# Fitting a helical minibinder to the strands of a transposase

A surface built from β-strands poses a mixed chemical problem. Greasy side chains need covering, but charged groups and backbone amides lie among them, and burying those without a partner costs energy. Here the surface belonged to an IS110 family transposase from Sphingobacterium faecium, possibly a single domain of it, and the binder was a 77-residue helical protein. All structures were predicted, and every binding outcome was computed from them rather than measured.

Target sequence: MEDTTKFFIGIDVSKPHFDASLLSVVGDRRPIQTERFENNLDGLKLFQKWLRKNKVTMVSNSLLVIENTGIYHRLIWSFCGCIKLPIYIGNSAHIKWSFGLPLTLTF

Starting binder sequence: SRIRAILIAFRAFLIYVKNFPGSDKAAEFLDIAQDILEYLEKMLEKIDEDDEEYEEVKELMKEIKEMMKKLEEELNQ

Predicted starting complex, target first:
């Protein structure tokens, strides 16, 4: 992982929608932004626009974390691959424990 | 929920901090966490105590405080 990672994105996903939270570590005074998006392609287009609005213009310095729900996270996972947004996919029981996992790998 | 998404984002930052020991990111985490706790306290003042979100925000604050304590303990090892 690059030591210049500046944006941390948490995703709480369900079948019809997902909630996204953006934490900026770039010295901005109020770095938390949250928004809800549909869990479909239209929602992901709005999510990408929302990232740009919040100064996430180069996604390589970001990390998105999402729980492995079996199926509901898969569209977001594919989207991250397409735009080269680093993603970590975790089990809710394991999220607080997985140290040393590469940002670009989910095994 | 939006509150759970916030928790996941903070856990992501904590995971990052622990993967790069010796980085200034731990100090940044503690500063940001404290600012967020202050923000959440103000949010609670605006939320009806009967609203489901009220308890969710209180739980988030508790989780953030626990993460801060655990990180501080690991830094003092």
């Amino acid at each position: 992982m690059e030591d210049t990672t500046k944006f941390f994105i948490g995703i709480d996903v369900s079948k019809p929608h997902f909630d996204a939270s953006l934490l900026s570590v770039v010295g901005d005074r109020r770095p938390i932004q949250t928004e809800r998006f549909e869990n479909n392609l239209d929602g992901l287009k709005l999510f990408q626009k929302w990232l740009r609005k919040n100064k996430v213009t180069m996604v390589s310095n970001s990390l998105l974390v999402i729980e492995n729900t079996g199926i509901y996270h898969r569209l977001i996972w594919s989207f991250c691959g397409c735009i080269k947004l680093p993603i970590y996919i975790g089990n809710s029981a394991h999220i607080k424990w997985s140290f040393g996992l590469p940002l670009t790998l989910t095994f | 929920s939006r509150i759970r998404a916030i928790l996941i984002a903070f856990r992501a930052f904590l995971i990052y901090v622990k993967n790069f020991p010796g980085s200034d990111k731990a100090a940044e985490f503690l500063d940001i966490a404290q600012d967020i706790l202050e923000y959440l306290e103000k949010m609670l003042e605006k939320i009806d105590e009967d609203d489901e979100e009220y308890e969710e925000v209180k739980e988030l604050m508790k989780e953030i405080k626990e993460m801060m304590k655990k990180l501080e303990e690991e830094l003092n090892q």

At the start, the binder's first helix lay across the target's strands. Its N-terminal end met target Asp12, Asp19 and Glu67, while later turns covered hydrophobic target residues including Phe8, Leu23 and Val65. Each mutant was made from, and compared with, the best design so far, called the working design.

## F13I

Edited by F13I, the binder was predicted to bind just as strongly. Binder Phe13 had packed against target Phe8, Leu23 and Val25, and the smaller isoleucine kept Phe8 and Leu23 but no longer reached Val25. The pose shifted, and binder Leu14 met target Phe99. The aromatic ring appeared dispensable, but the starting binder remained the working design.

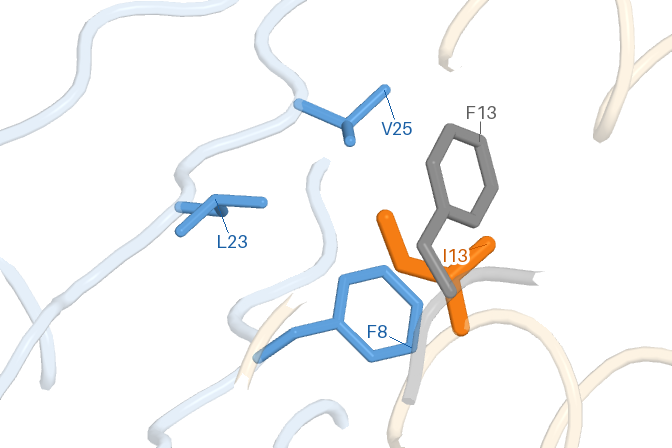
F13I is shown with the old side chain in gray, the new one in orange, and target Phe8, Leu23 and Val25 in blue. These views use one predicted model apiece and draw its polar contacts as dashes; the discussion ignores those that don't recur across predictions.

## I8N, F20I and D35S

The mutant carrying I8N, F20I and D35S performed far better than the working design in the prediction. Binder Ile8 had rested on target Gly10, Asp12 and Val65. Asparagine kept Gly10 and Val65 and added a hydrogen bond to the backbone of target Ile11, plausibly satisfying a polar group that a hydrocarbon could only cover.

Binder Phe20 had touched target Met1, whereas Ile20 found no lasting partner. Binder Asp35 had only grazed target Arg29, and Ser35 settled against target Arg30. The pose also moved, giving binder Arg11 a salt bridge to target Glu67. No mutation could be credited alone, and all three passed into the new working design.

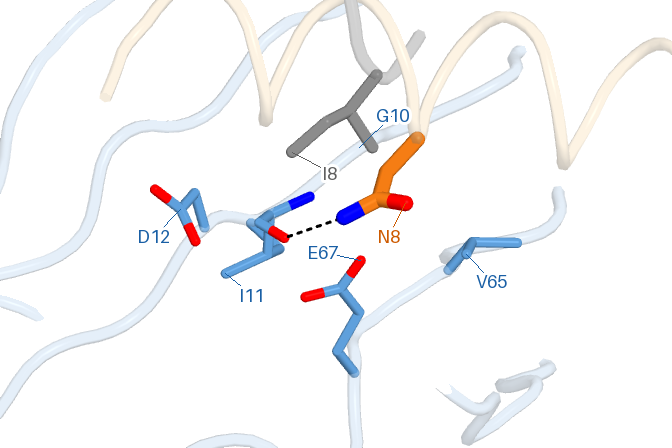
I8N is shown with target Gly10, Ile11, Asp12, Val65 and Glu67.

## R4E, R11W and F13M

Together, R4E, R11W and F13M were predicted to be a wash. Binder Arg4 had formed salt bridges with target Asp12 and Glu67, and glutamate instead put a negative charge beside Asp12. Binder Trp11 traded the arginine's bridge to Glu67 for packing on target Ile95, while Met13 kept the contact with target Phe8. Either the salt bridges were worth little or new packing offset their loss. The mutations were not kept.

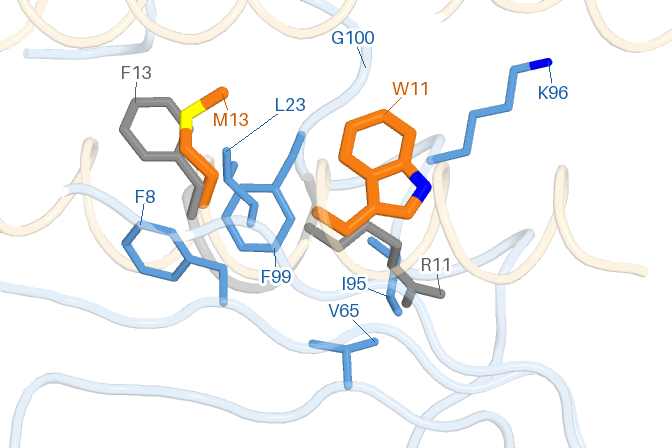
R11W and F13M are shown with target residues including Phe8, Leu23, Val65 and Ile95.

## F13Q

The computed call for F13Q was that binding stayed flat. In the working design, binder Phe13 packed only on target Phe8, and glutamine reached both Phe8 and Leu23, perhaps using its methylene groups. The pose shifted, bringing binder Phe10 onto target Leu23 and Ile32 and breaking the salt bridges of binder Arg4 and Arg11. Even a polar residue was tolerated at position 13, though phenylalanine stayed.

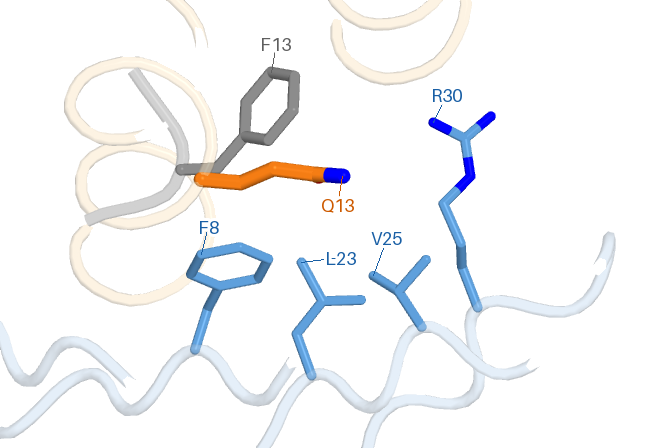
F13Q is shown with target Phe8, Leu23, Val25 and Arg30.

## Y16F

With Y16F, predicted binding was unaffected. Binder Tyr16 had lain against target Lys6 and Phe8, and phenylalanine did the same. These residues differ only by a hydroxyl, which therefore seemed to contribute little in this pose. Tyrosine was retained.

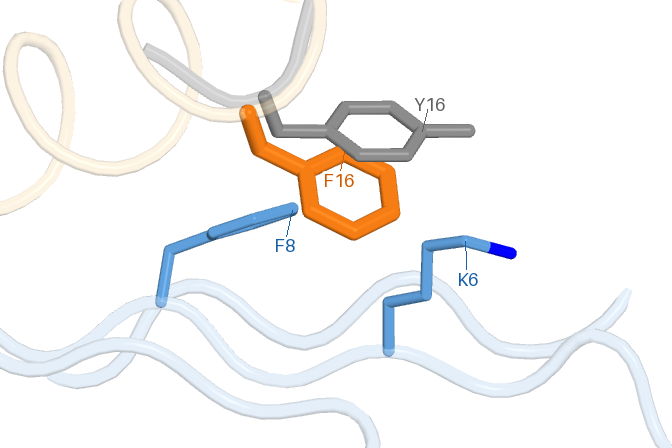
Y16F is shown with target Lys6 and Phe8.

## S35Y

The modelled complex with S35Y was likely no tighter or looser than that of the working design. Like the serine, binder Tyr35 packed on target Arg30, and it also hydrogen-bonded to the backbone of target Asp28. Meanwhile, binder Tyr39 lost its hydrogen bond to target Thr34, so the changes may have cancelled. Serine stayed.

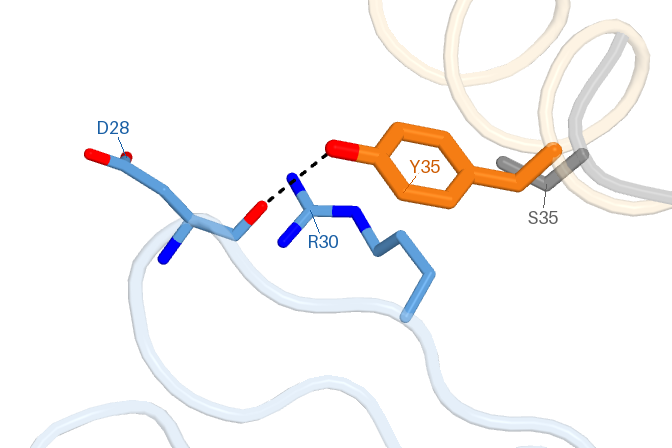
S35Y is shown with target Asp28 and Arg30.

## F13L

Given F13L, the binder was expected to hold the target about as strongly as before. Leucine took over the phenylalanine's packing on target Phe8. This fitted the earlier substitutions, suggesting that the contact needed no particular side-chain shape. The working design was unchanged.

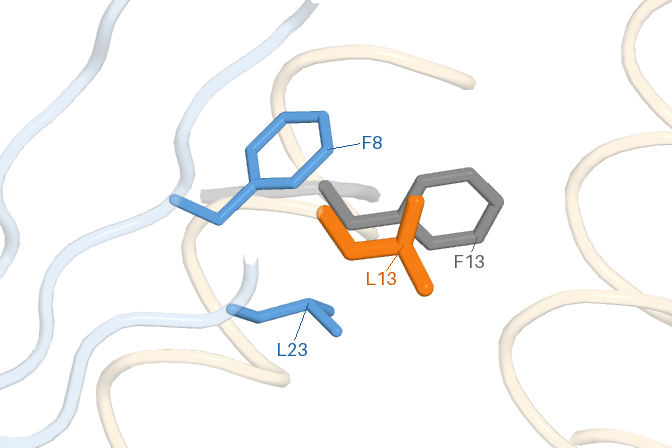
F13L is shown with target Phe8 and Leu23.

## A12W

The A12W mutant performed worse than the working design in the prediction. Binder Ala12 had sat against target Phe8, Leu63 and Val65, and tryptophan reached no new partner despite its bulk. Elsewhere, binder Asn8 lost target Val65 and binder Arg11 lost its bridge to target Glu67. The indole probably crowded a spot where the helix lay close to the strands, and alanine was kept.

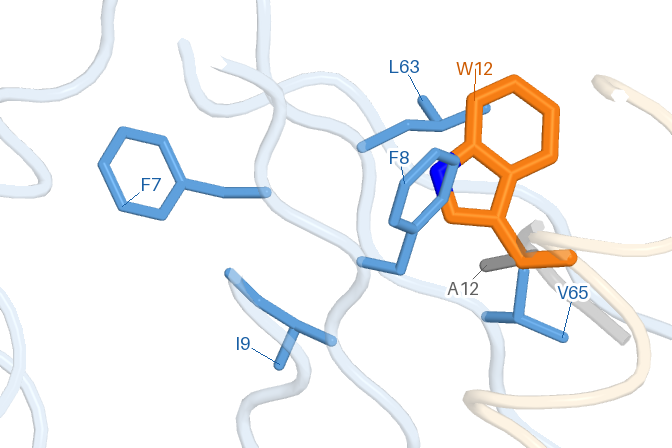
A12W is shown with target Phe7, Phe8, Ile9, Leu63 and Val65.

## A26R

A26R was likely a wash for predicted binding. Binder Ala26, in the second helix, had only brushed target Phe107, and arginine merely brushed target Thr106. A long, charged side chain could presumably remain in water at this fringe of the interface. It was not adopted.

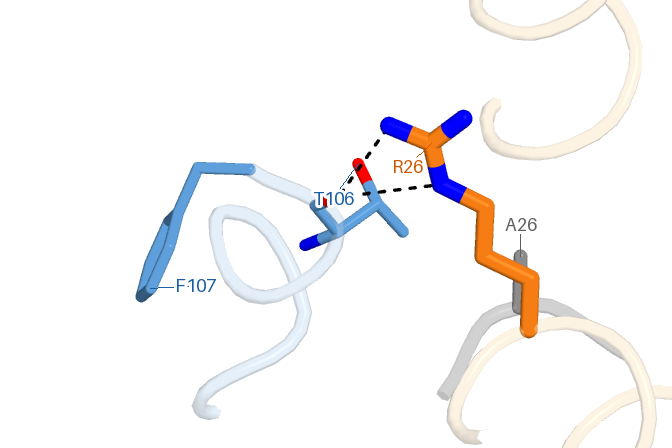
A26R is shown with target Thr106 and Phe107.

## I6L, F13T and M67Q

For I6L, F13T and M67Q together, the computed call was no real change in binding. Binder Ile6 had skimmed target Ser21 and Thr34, whereas leucine packed on Ser21. Binder Thr13 still met target Phe8, and position 67, in the third helix, had no persistent target contact as either residue. A shift in pose paired binder Glu28 with target Lys6 but cost the hydrogen bond from binder Tyr39 to target Thr34. None of these mutations went forward.

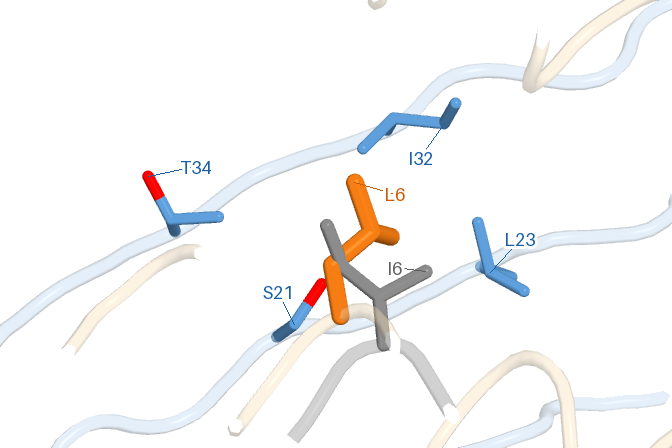
I6L is shown with target Ser21, Leu23, Ile32 and Thr34.

## A12V

With A12V, predicted binding suffered greatly. Valine touched the same target residues as alanine, Phe8, Leu63 and Val65, but the pose shifted. Binder Ile15 came off target Leu63, and binder Ala9 left target Ser21.

Size alone could not explain this, since the larger tryptophan had done less harm. Valine branches right beside the backbone, where bulk is hard to turn aside, and it also favors helices less than alanine does. Both results suggested a close fit suited to a methyl group, and Ala12 stayed.

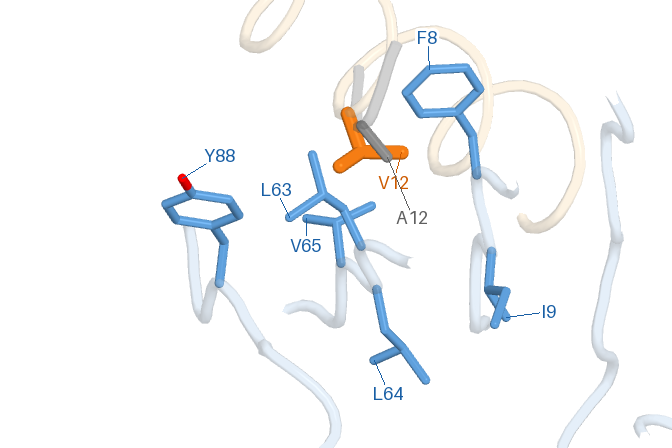
A12V is shown with target residues including Phe8, Leu63, Val65 and Tyr88.

## R4Y

The complex bearing R4Y was predicted to be about as tight as that of the working design. Binder Tyr4 still packed on target Asp12 but could not replace the arginine's salt bridges to Asp12 and Glu67. As a lone mutation, it gave cleaner evidence that those bridges added little, perhaps because water solvates such charges nearly as well. Arginine remained.

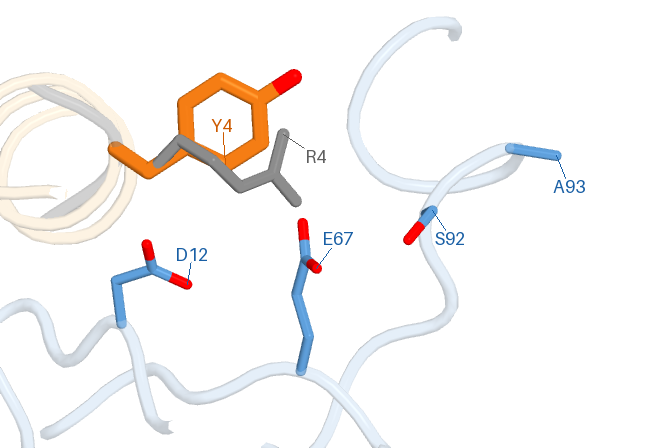
R4Y is shown with target Asp12, Glu67, Ser92 and Ala93.

## K25R

Edited by K25R, the binder was expected to bind no more or less strongly. Lysine and arginine at this second-helix position both packed on target Phe107. Each offers a long aliphatic stem and a positive tip, so the exchange altered little chemically, and lysine was kept.

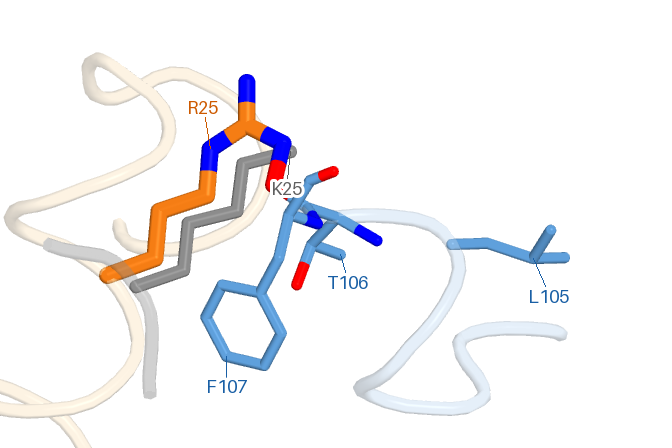
K25R is shown with target Leu105, Thr106 and Phe107.

## A9T, R11A and Y16F

The mutant combining A9T, R11A and Y16F performed on par with the working design in the prediction. Binder Ala9 had packed on target Ser21. Threonine hydrogen-bonded to that serine and to the target backbone at Gly10 and Ser21, and packed on target Phe8 and Leu23. Binder Ala11 gave up the bridge to target Glu67 and touched target Ile95, while Phe16 kept target Lys6 and Phe8 and added Asn61.

The new hydrogen bonds may only have repaid the cost of stripping water from polar groups, or offset losses from R11A. The set was not carried forward.

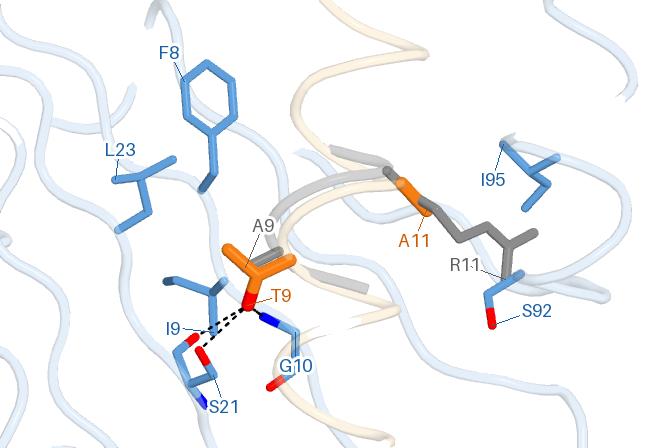
A9T and R11A are shown with target residues including Phe8, Gly10, Ser21, Leu23 and Ile95.

## N19I

N19I was predicted to be an improvement. Neither asparagine nor isoleucine at this position in the first helix held a steady target contact, so no direct interaction explained the gain. The pose shifted, placing binder Arg2 on target Thr34, binder Ile6 on target Ser21 and binder Ala9 on target Ile9, while binder Arg4 and Arg11 lost their salt bridges. Isoleucine may have acted through the binder's own fold, reseating the helix. This mutant became the working design.

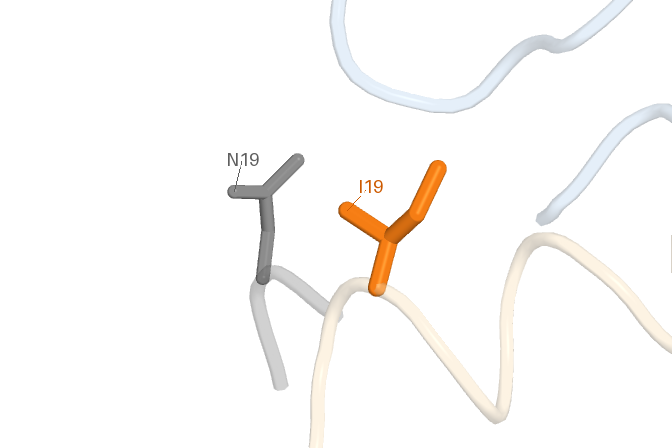
N19I is shown with the old binder laid onto the new pose and no target residue close enough to draw.

## R2Y, A5Y and I32Q

The computed call for R2Y, A5Y and I32Q together was that binding went down. Binder Arg2 had made a backbone hydrogen bond to target Asp19 and packed on target Thr34, whereas Tyr2 held nothing consistently. Binder Ala5 had rested on target Asp19 and Ala20. Tyr5 kept these, spread onto target Ile11, Asp12, Ser21 and Thr34, and made a backbone hydrogen bond to Ser21. Binder Gln32 retained the isoleucine's contact with target Val25 but lost target Arg30.

Binder Ser1 also lost its backbone hydrogen bond to Asp19, and binder Ile6 and Ala9 slipped off target Ser21 and Ile9. The bulky Tyr5 may have displaced the helix's N-terminal end, although no mutation was isolated. The working design stood.

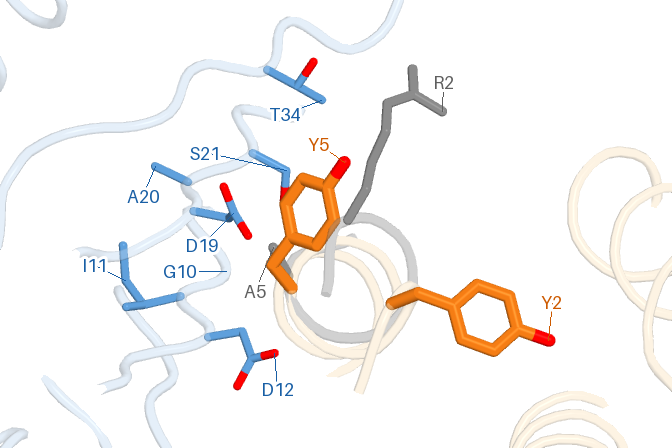
A5Y and R2Y are shown with target residues including Asp12, Asp19, Ala20, Ser21 and Thr34.

## The final design

The best design carried I8N, N19I, F20I and D35S. It was predicted to bind far better than the starting binder, with a confidently modelled interface.

Final binder sequence: SRIRAILNAFRAFLIYVKIIPGSDKAAEFLDIAQSILEYLEKMLEKIDEDDEEYEEVKELMKEIKEMMKKLEEELNQ

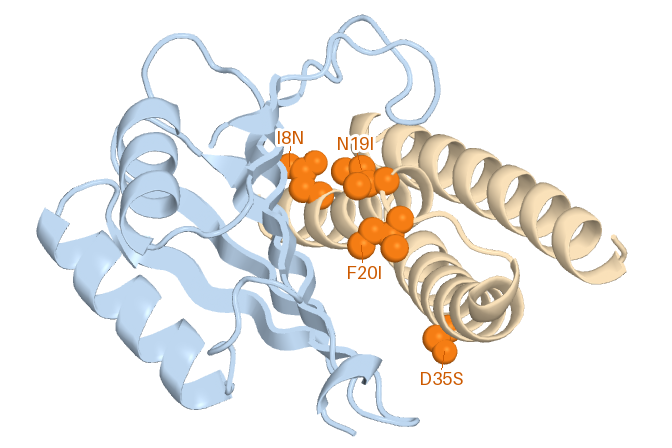
The whole final complex is shown with the target in pale blue, the binder in pale orange and the side chains that differ from the start as orange spheres.

## What this target wants from a binder

The predictions favored a first helix seated closely on the strands. The clearest preference was for alanine at binder position 12, against target Phe8, Leu63 and Val65. Binder Ser1 and Arg2 held target Asp19 through backbone hydrogen bonds, beside a small Ala5. Binder Asn8 offered a polar group to the backbone of target Ile11, although its benefit was seen only together with Ile20 and Ser35. Isoleucine was favored at binder position 19, apparently indirectly.

Hydrophobic side chains completed the modelled interface, with binder Phe10 and Ile36 on target Leu23, binder Ile15 on target Leu63 and Tyr88, and binder Ile32 on target Val25. Either aromatic residue tried at binder position 16 served against target Lys6 and Phe8, while position 13 accepted varied chemistry.

The predictions argued against branching or bulk at binder position 12, and against combining tyrosines at positions 2 and 5 with glutamine at 32. They gave little reason to pursue salt bridges to target Asp12 and Glu67, or to favor extra contacts that disturbed the seating of the helix.